Side-chain changes in a nanobody modelled against shikimate kinase

The site on shikimate kinase from Eubacteriales posed a mixed chemical problem. Acidic and basic side chains lay among hydrophobic ones across helices, strands and loops, so a binder had to cover nonpolar surface while accommodating both kinds of charge. All structures and changes in binding described here were computed, and none was confirmed by measurement.

Target sequence: MNLKILLIGMPGCGKTSLGKRAAKSLDFSFVDLDEEIEKSQNKSINDIFTENGEEYFRRLETEKLKEFCSVPQNKDIIISTGGGVVKNNINIENAKFLGGYIIFIDRPLNFIMEDVDTSDRPLLKDGADKLISLYSERYELYRDAADYIITNNMSFAEVLKEIINHIKTLSDK

Starting nanobody sequence: QVQLVESGGGLVQPGRSLRLSCAASGYIIRFKAMAWYRQAPGKQRELVASITGNDITRYADSVKGRFTISRDNGKNTVYLQMNSLKPEDTAVYYCNVRYRGYWGQGTQVTVSS

In silico complex, binder last:
Amino acid sequence: MNLKILLIGMPGCGKTSLGKRAAKSLDFSFVDLDEEIEKSQNKSINDIFTENGEEYFRRLETEKLKEFCSVPQNKDIIISTGGGVVKNNINIENAKFLGGYIIFIDRPLNFIMEDVDTSDRPLLKDGADKLISLYSERYELYRDAADYIITNNMSFAEVLKEIINHIKTLSDK
Amino acid sequence: QVQLVESGGGLVQPGRSLRLSCAASGYIIRFKAMAWYRQAPGKQRELVASITGNDITRYADSVKGRFTISRDNGKNTVYLQMNSLKPEDTAVYYCNVRYRGYWGQGTQVTVSS
Repeated sequence: MNLKILLIGMPGCGKTSLGKRAAKSLDFSFVDLDEEIEKSQNKSINDIFTENGEEYFRRLETEKLKEFCSVPQNKDIIISTGGGVVKNNINIENAKFLGGYIIFIDRPLNFIMEDVDTSDRPLLKDGADKLISLYSERYELYRDAADYIITNNMSFAEVLKEIINHIKTLSDK
Repeated sequence: QVQLVESGGGLVQPGRSLRLSCAASGYIIRFKAMAWYRQAPGKQRELVASITGNDITRYADSVKGRFTISRDNGKNTVYLQMNSLKPEDTAVYYCNVRYRGYWGQGTQVTVSS
């Protein structure tokens, strides 16, 4: 059975950048779930929210996550999820039922706030108060969902090495 | 074949202690998330304690400060130390491998005068 690794965490925690690099190193497939939703709808996440609402986006998120967890892949896969995937517990239940392994990338909030380039992250353009609110809402949800927690408070290379080494242990019987 | 075998349950008086064990075979628990659940008669199964692959623990509010989850990788075994037991802790206790959802058969804990 192929490995299915799901990365969860706050916006700006490094899910996509670390996930892409880990996948390349492990010869795994890589998927960014938000990008796949955008491709399927032929429009941005912002436009989906504006035109169809958040509830519609969350249904697409649930469907697309289930899709990538359901079918045997040719390769092992790393899936970078949106920061809000944990808002609907059904996503976590589906992932675990379908053999998904959940890694929480825990980047301390102060580090995320220092890293912020607000022009590249529309949610982060609302300022520090919004980010604090999201953190308060979601942090315990990430911890509850996780099979493994990686604190991203080190160099990119050190965090990447820990991710890769841990995933390698999952191939054992 | 993955097997989880719980043991250490029994009948005890309130205020006493028990230690539950969950021995795994066919699955190496080192670096894997493990949990204990319990189910009282007529109730839904509830999470009691969990431990991540890197030993970060979490507890239900009702047991926090009284119960401790731990593992011994050399014995491929997870433990639940249950102190200051109360009648409301009476339940069948189940061990669980969070990844892939493997479950044990359960062990009965009864706390009664």

Residues were numbered sequentially along each chain, not by an antibody scheme. Each candidate was made from, and compared with, the best design so far, termed the reference.

For the Tyr27His + Phe31Tyr candidate, the predicted strength of binding grew. The starting nanobody had no reliable pose, whereas Tyr31 in CDR1 now lay against target His166, Thr169 and Leu170, with a backbone hydrogen bond to target Tyr101. His27 made no lasting contact, although either mutation could have contributed. The candidate became the reference.

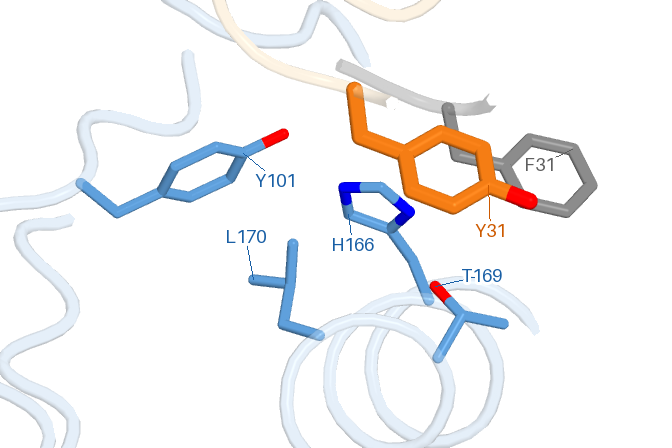
Phe31Tyr near target Tyr101, His166, Thr169 and Leu170, with the old side chain gray, the new one orange and target residues blue. In every panel, a dashed line is a polar contact in that particular model; the discussion ignores those that don't recur across predictions.

The Tyr31Pro + Lys32Leu candidate, set against the reference, was predicted to be a stronger binder. Pro31 kept the backbone bond and the contact with target His166 but lost Thr169 and Leu170. Lys32 had only grazed target Asp147, whereas Leu32 packed against target Tyr101, and binder Tyr99 gained contact with target Asp144. The new hydrophobic packing may have outweighed the losses. Both mutations were retained.

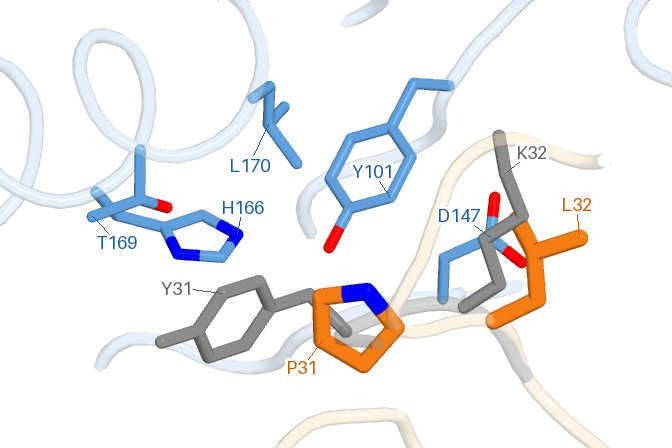
Tyr31Pro + Lys32Leu near target Tyr101, Asp147, His166, Thr169 and Leu170.

The predicted verdict on Ile29Leu + Thr52Ile was a greatly impaired binder. Ile29 in CDR1 had brushed target Leu3, Gly99, Tyr101 and Leu170, and Thr52 in CDR2 had rested on target Ile149. No reliable pose remained, possibly because isoleucine crowded position 52, and the reference stood.

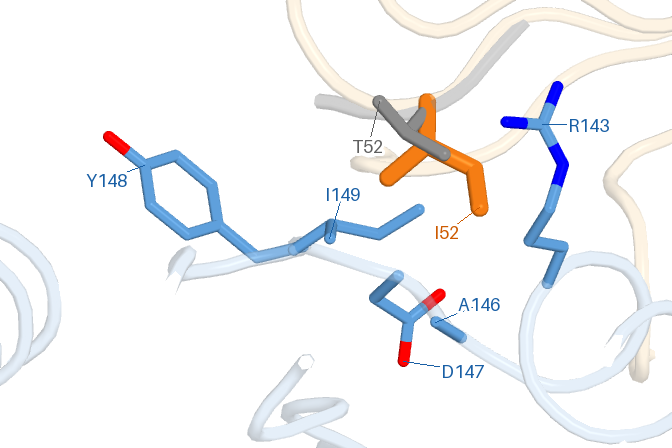
Thr52Ile, overlaid on the reference pose, near target Asp147, Tyr148 and Ile149.

With Arg30Tyr + Asn54Arg, predicted binding weakened sharply, and the pair was discarded. Arg30 had scarcely reached target Leu170, but Asn54 had packed against target Tyr148 and hydrogen-bonded to the backbone of Ile149. The pose became uncertain, perhaps because a long arginine could not reproduce that short-range bond.

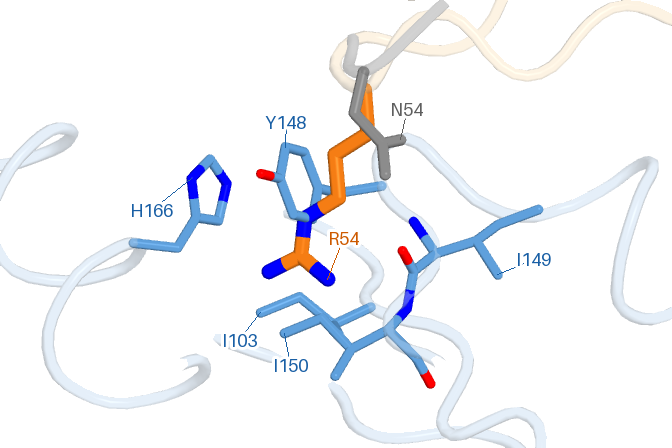
Asn54Arg, overlaid on the reference pose, near target Tyr148, Ile149 and Ile150.

Tyr99Met + Arg100Lys was modelled as a far weaker binder than the reference and was dropped. In CDR3, Tyr99 had lain against target Asn89, Ile92, Glu93 and Lys96 and hydrogen-bonded to Asp144. Arg100, despite the like charge of nearby target Lys96, had formed a salt bridge with Asp147 and a hydrogen bond to the Gly100 backbone. Removing both the phenol and the guanidinium plausibly explained why no dependable pose emerged.

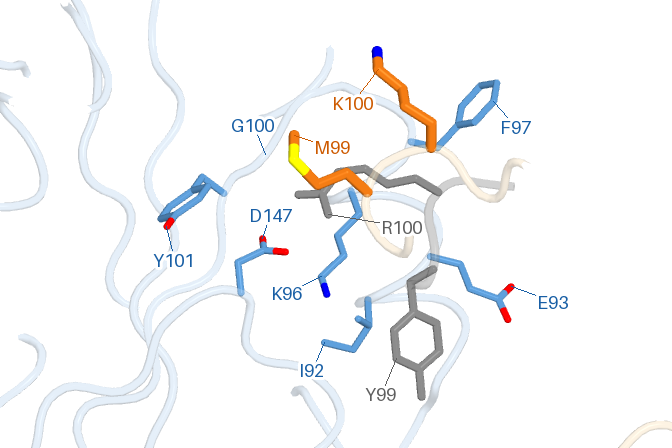
Tyr99Met + Arg100Lys, overlaid on the reference pose, near target Ile92, Glu93, Lys96, Gly100 and Asp147.

Arg98Gly + Arg100Lys was judged a severely impaired binder in the prediction and was also dropped. Glycine could not replace the salt bridge from Arg98 to target Asp144, and lysine offered fewer hydrogen-bond donors than Arg100. The pose was again unresolved, and the shared lysine could not be blamed alone.

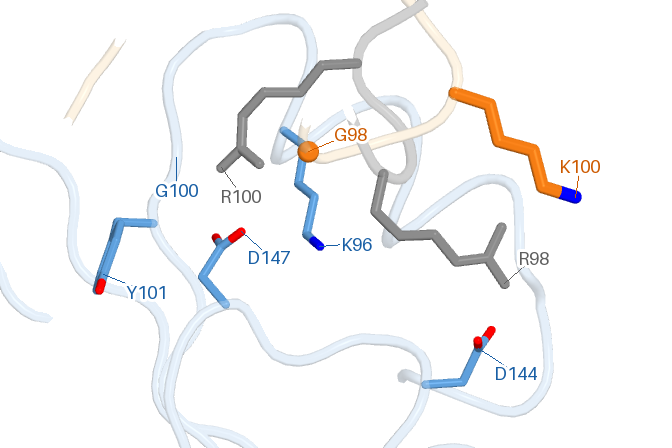
Arg98Gly + Arg100Lys, overlaid on the reference pose, near target Lys96, Gly100, Asp144 and Asp147.

For Pro31Phe + Arg58Gln, the computed strength of binding rose. Phe31 kept the backbone bond and extended packing from target His166 to Tyr101, Thr169 and Leu170. In CDR2, Arg58 had formed salt bridges with target Glu140 and Asp144 but sat close to positively charged Arg143. Neutral Gln58 hydrogen-bonded to Glu140 and still packed against Arg143. Broader packing, reduced repulsion or both may have helped, and the pair was carried forward.

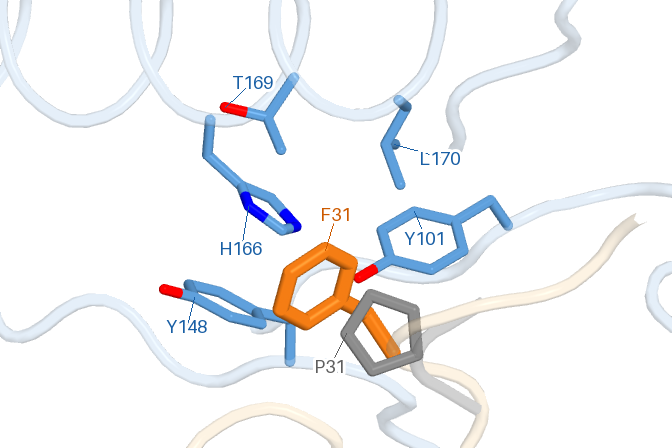
Pro31Phe near target Tyr101, His166, Thr169 and Leu170.

Against this reference, Leu32Phe + Gln58Leu was expected to bind much more weakly and was rejected. It could not be placed with confidence. Leucine could not maintain the Gln58 hydrogen bond to target Glu140, and phenylalanine may have been too bulky where Leu32 had met target Tyr101.

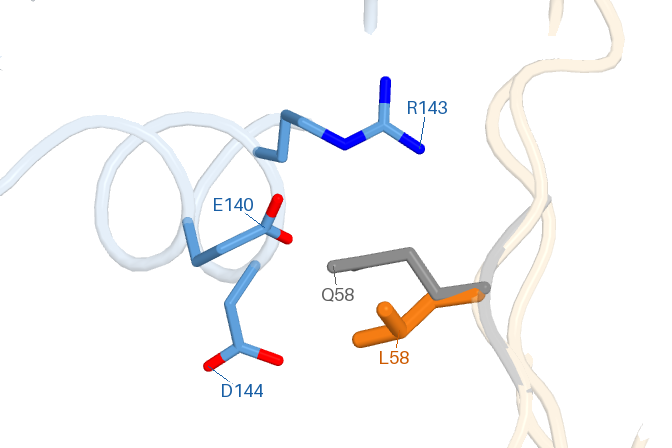
Gln58Leu, overlaid on the reference pose, near target Glu140, Arg143 and Asp144.

The computed verdict on Gly53Ser + Tyr99Leu was a heavily impaired binder, leaving the reference unchanged. Gly53 in CDR2 had made a backbone-to-backbone hydrogen bond with target Asp147, an approach that may leave little room for a side chain. Leucine also lacked the hydroxyl with which Tyr99 had bonded to target Asn89 and Asp144. No reliable pose was found.

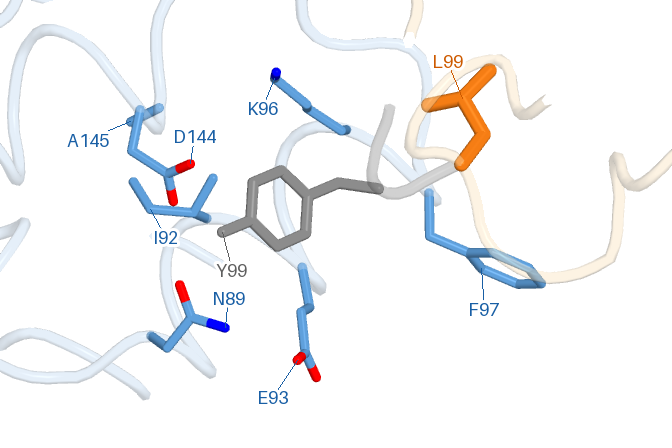
Tyr99Leu, overlaid on the reference pose, near target Asn89, Ile92, Glu93, Lys96 and Asp144.

With Phe31Asn + Arg100Tyr, predicted binding fell steeply, and neither mutation was kept. Asn31 preserved the backbone bond to target Tyr101 but packed only against Leu170. Tyr100 made no persistent contact, forfeiting the salt bridge to target Asp147. Both losses probably mattered.

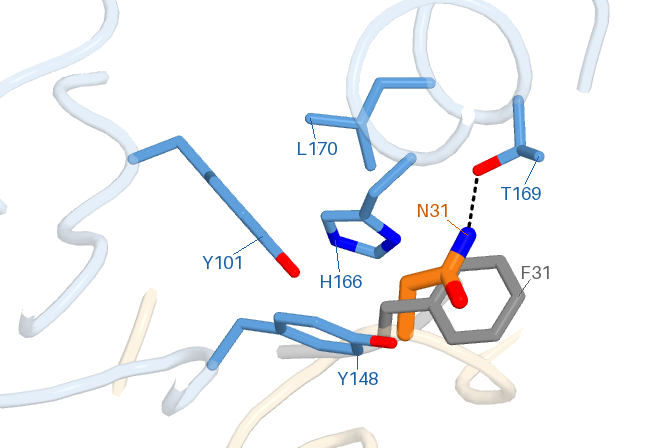
Phe31Asn near target Tyr101, His166, Thr169 and Leu170.

Ala33His + Gly53Arg, compared with the reference, was a far weaker binder in the model and was set aside. Both original residues had hydrogen-bonded to target Asp147 through their backbones. The lack of a credible pose suggested that larger side chains obstructed this close approach.

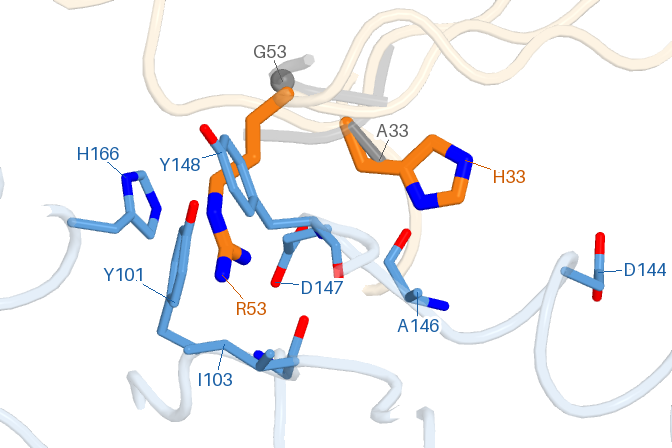
Ala33His + Gly53Arg, overlaid on the reference pose, near target Tyr101, Ala146, Asp147 and Tyr148.

Gly53Tyr + Ile56Tyr was rated a greatly impaired binder by prediction and was not retained. Rings replaced the glycine beside target Asp147 and the isoleucine packed against target Ile149. As with serine and arginine at position 53, the pose was lost, consistent with crowding, although each substitution had come with a second mutation.

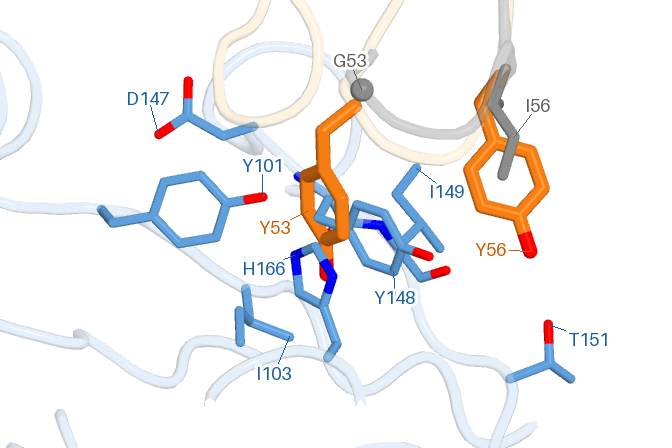
Gly53Tyr + Ile56Tyr, overlaid on the reference pose, near target Asp147, Tyr148 and Ile149.

For Arg30Thr + Arg100Trp, the expected strength of binding shrank greatly, and the reference stood. Thr30 lost a marginal contact with target Thr169. Trp100 merely grazed target Lys96, without arginine's bonds to Asp147 and Gly100, while binder Tyr99 lost its hold on target Asn89 and Lys96. Arg100 may therefore have helped seat its neighbour.

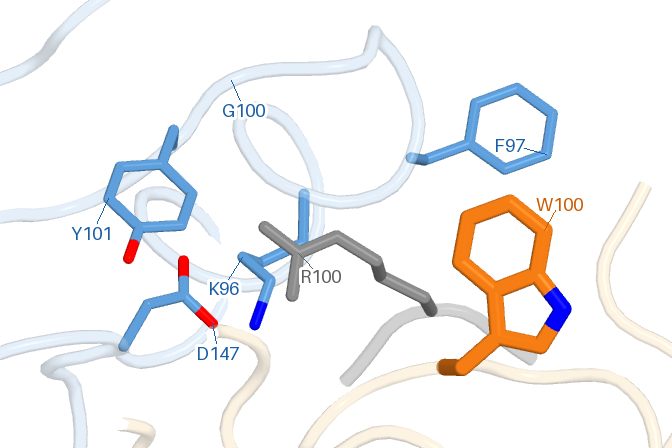
Arg100Trp near target Lys96, Gly100 and Asp147.

Arg30His + Phe31Ser was predicted to bind far less strongly than the reference and was discarded. His30 had no stable contact, and Ser31 kept only the backbone bond to target Tyr101. Binder Tyr99 also lost target Asn89 and Glu93. As with asparagine, a small polar residue at position 31 seemed a poor substitute for hydrophobic packing.

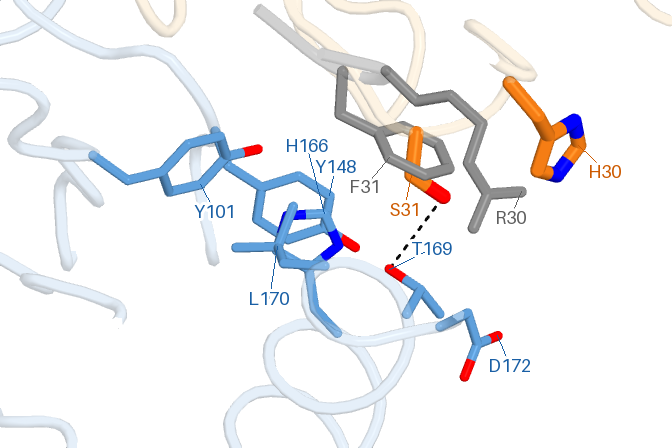
Arg30His + Phe31Ser near target Tyr101, His166, Thr169 and Leu170.

The modelled verdict on Thr52Val + Ile56Asp was a severely impaired binder, and it was rejected. Val52 kept threonine's contacts with target Asp147 and Ile149, and Asp56 still touched Ile149 while adding a salt bridge to target Arg143. These local contacts did not explain the decline. Elsewhere, however, binder Phe31 lost packing against target Tyr101 and His166, and binder Tyr99 lost its bond to target Asn89.

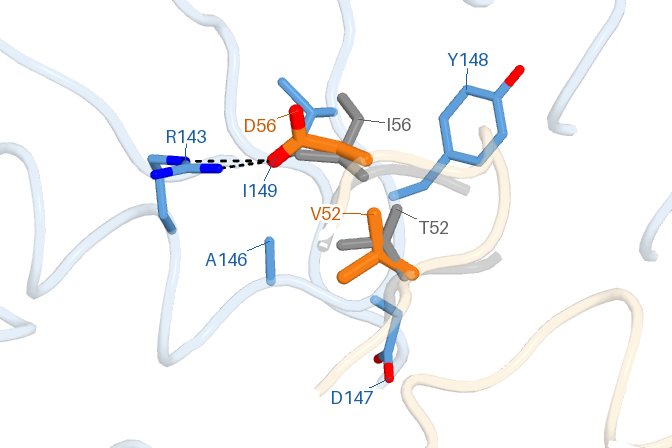
Thr52Val + Ile56Asp near target Arg143, Asp147 and Ile149.

With His27Tyr + Ile28Asp, predicted binding strengthened, and both mutations were kept. Neither residue at position 27 engaged the target steadily, nor had Ile28, but Asp28 packed against target Lys173. Binder Arg30 gained a backbone hydrogen bond to that lysine, while Thr52 lost contact with target Asp147. Charge complementarity may have helped, although no salt bridge appeared at Asp28.

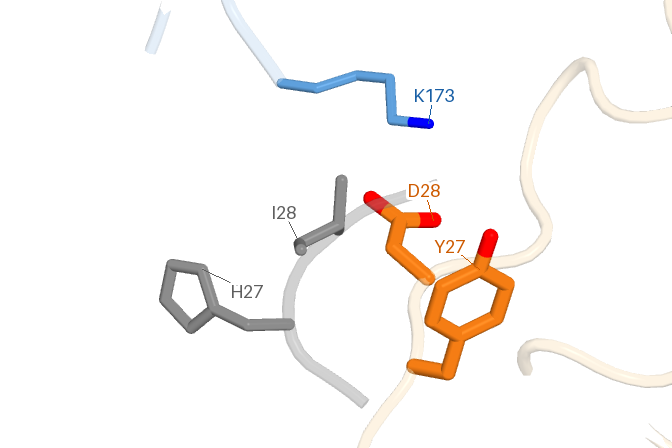
His27Tyr + Ile28Asp with target Lys173.

This last candidate was the best overall, with a confidently modelled interface and far stronger predicted binding than the start. Positions 27 and 31 had reverted, leaving Ile28Asp + Lys32Leu + Arg58Gln as the net change.

Final nanobody sequence: QVQLVESGGGLVQPGRSLRLSCAASGYDIRFLAMAWYRQAPGKQRELVASITGNDITQYADSVKGRFTISRDNGKNTVYLQMNSLKPEDTAVYYCNVRYRGYWGQGTQVTVSS

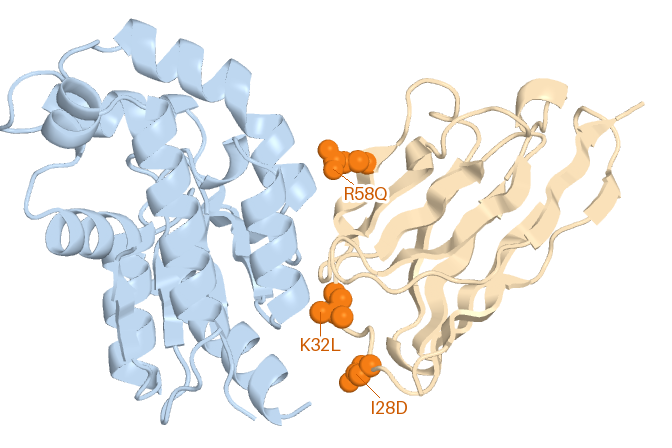
The final complex, with the target pale blue, the binder pale orange and side chains differing from the start as orange spheres.

Because mutations came in pairs, individual preferences remained inferences. In CDR1, the predictions favored an acidic residue at 28 beside target Lys173, an aromatic at 31 over target His166, Thr169 and Leu170, and leucine at 32 against target Tyr101. They favored small Ala33 and Gly53 for backbone bonding to target Asp147, Thr52 and Ile56 against target Ile149, Asn54 bonded to that residue's backbone, and neutral, polar Gln58 beside target Glu140 and Arg143. In CDR3, they favored Arg98 and Arg100 paired with target Asp144 and Asp147, flanking Tyr99 with its ring and hydroxyl. They disfavored added bulk at 33 or 53, small polar residues at 31, replacement of these CDR3 residues, and an acid at 56, even one that formed a salt bridge.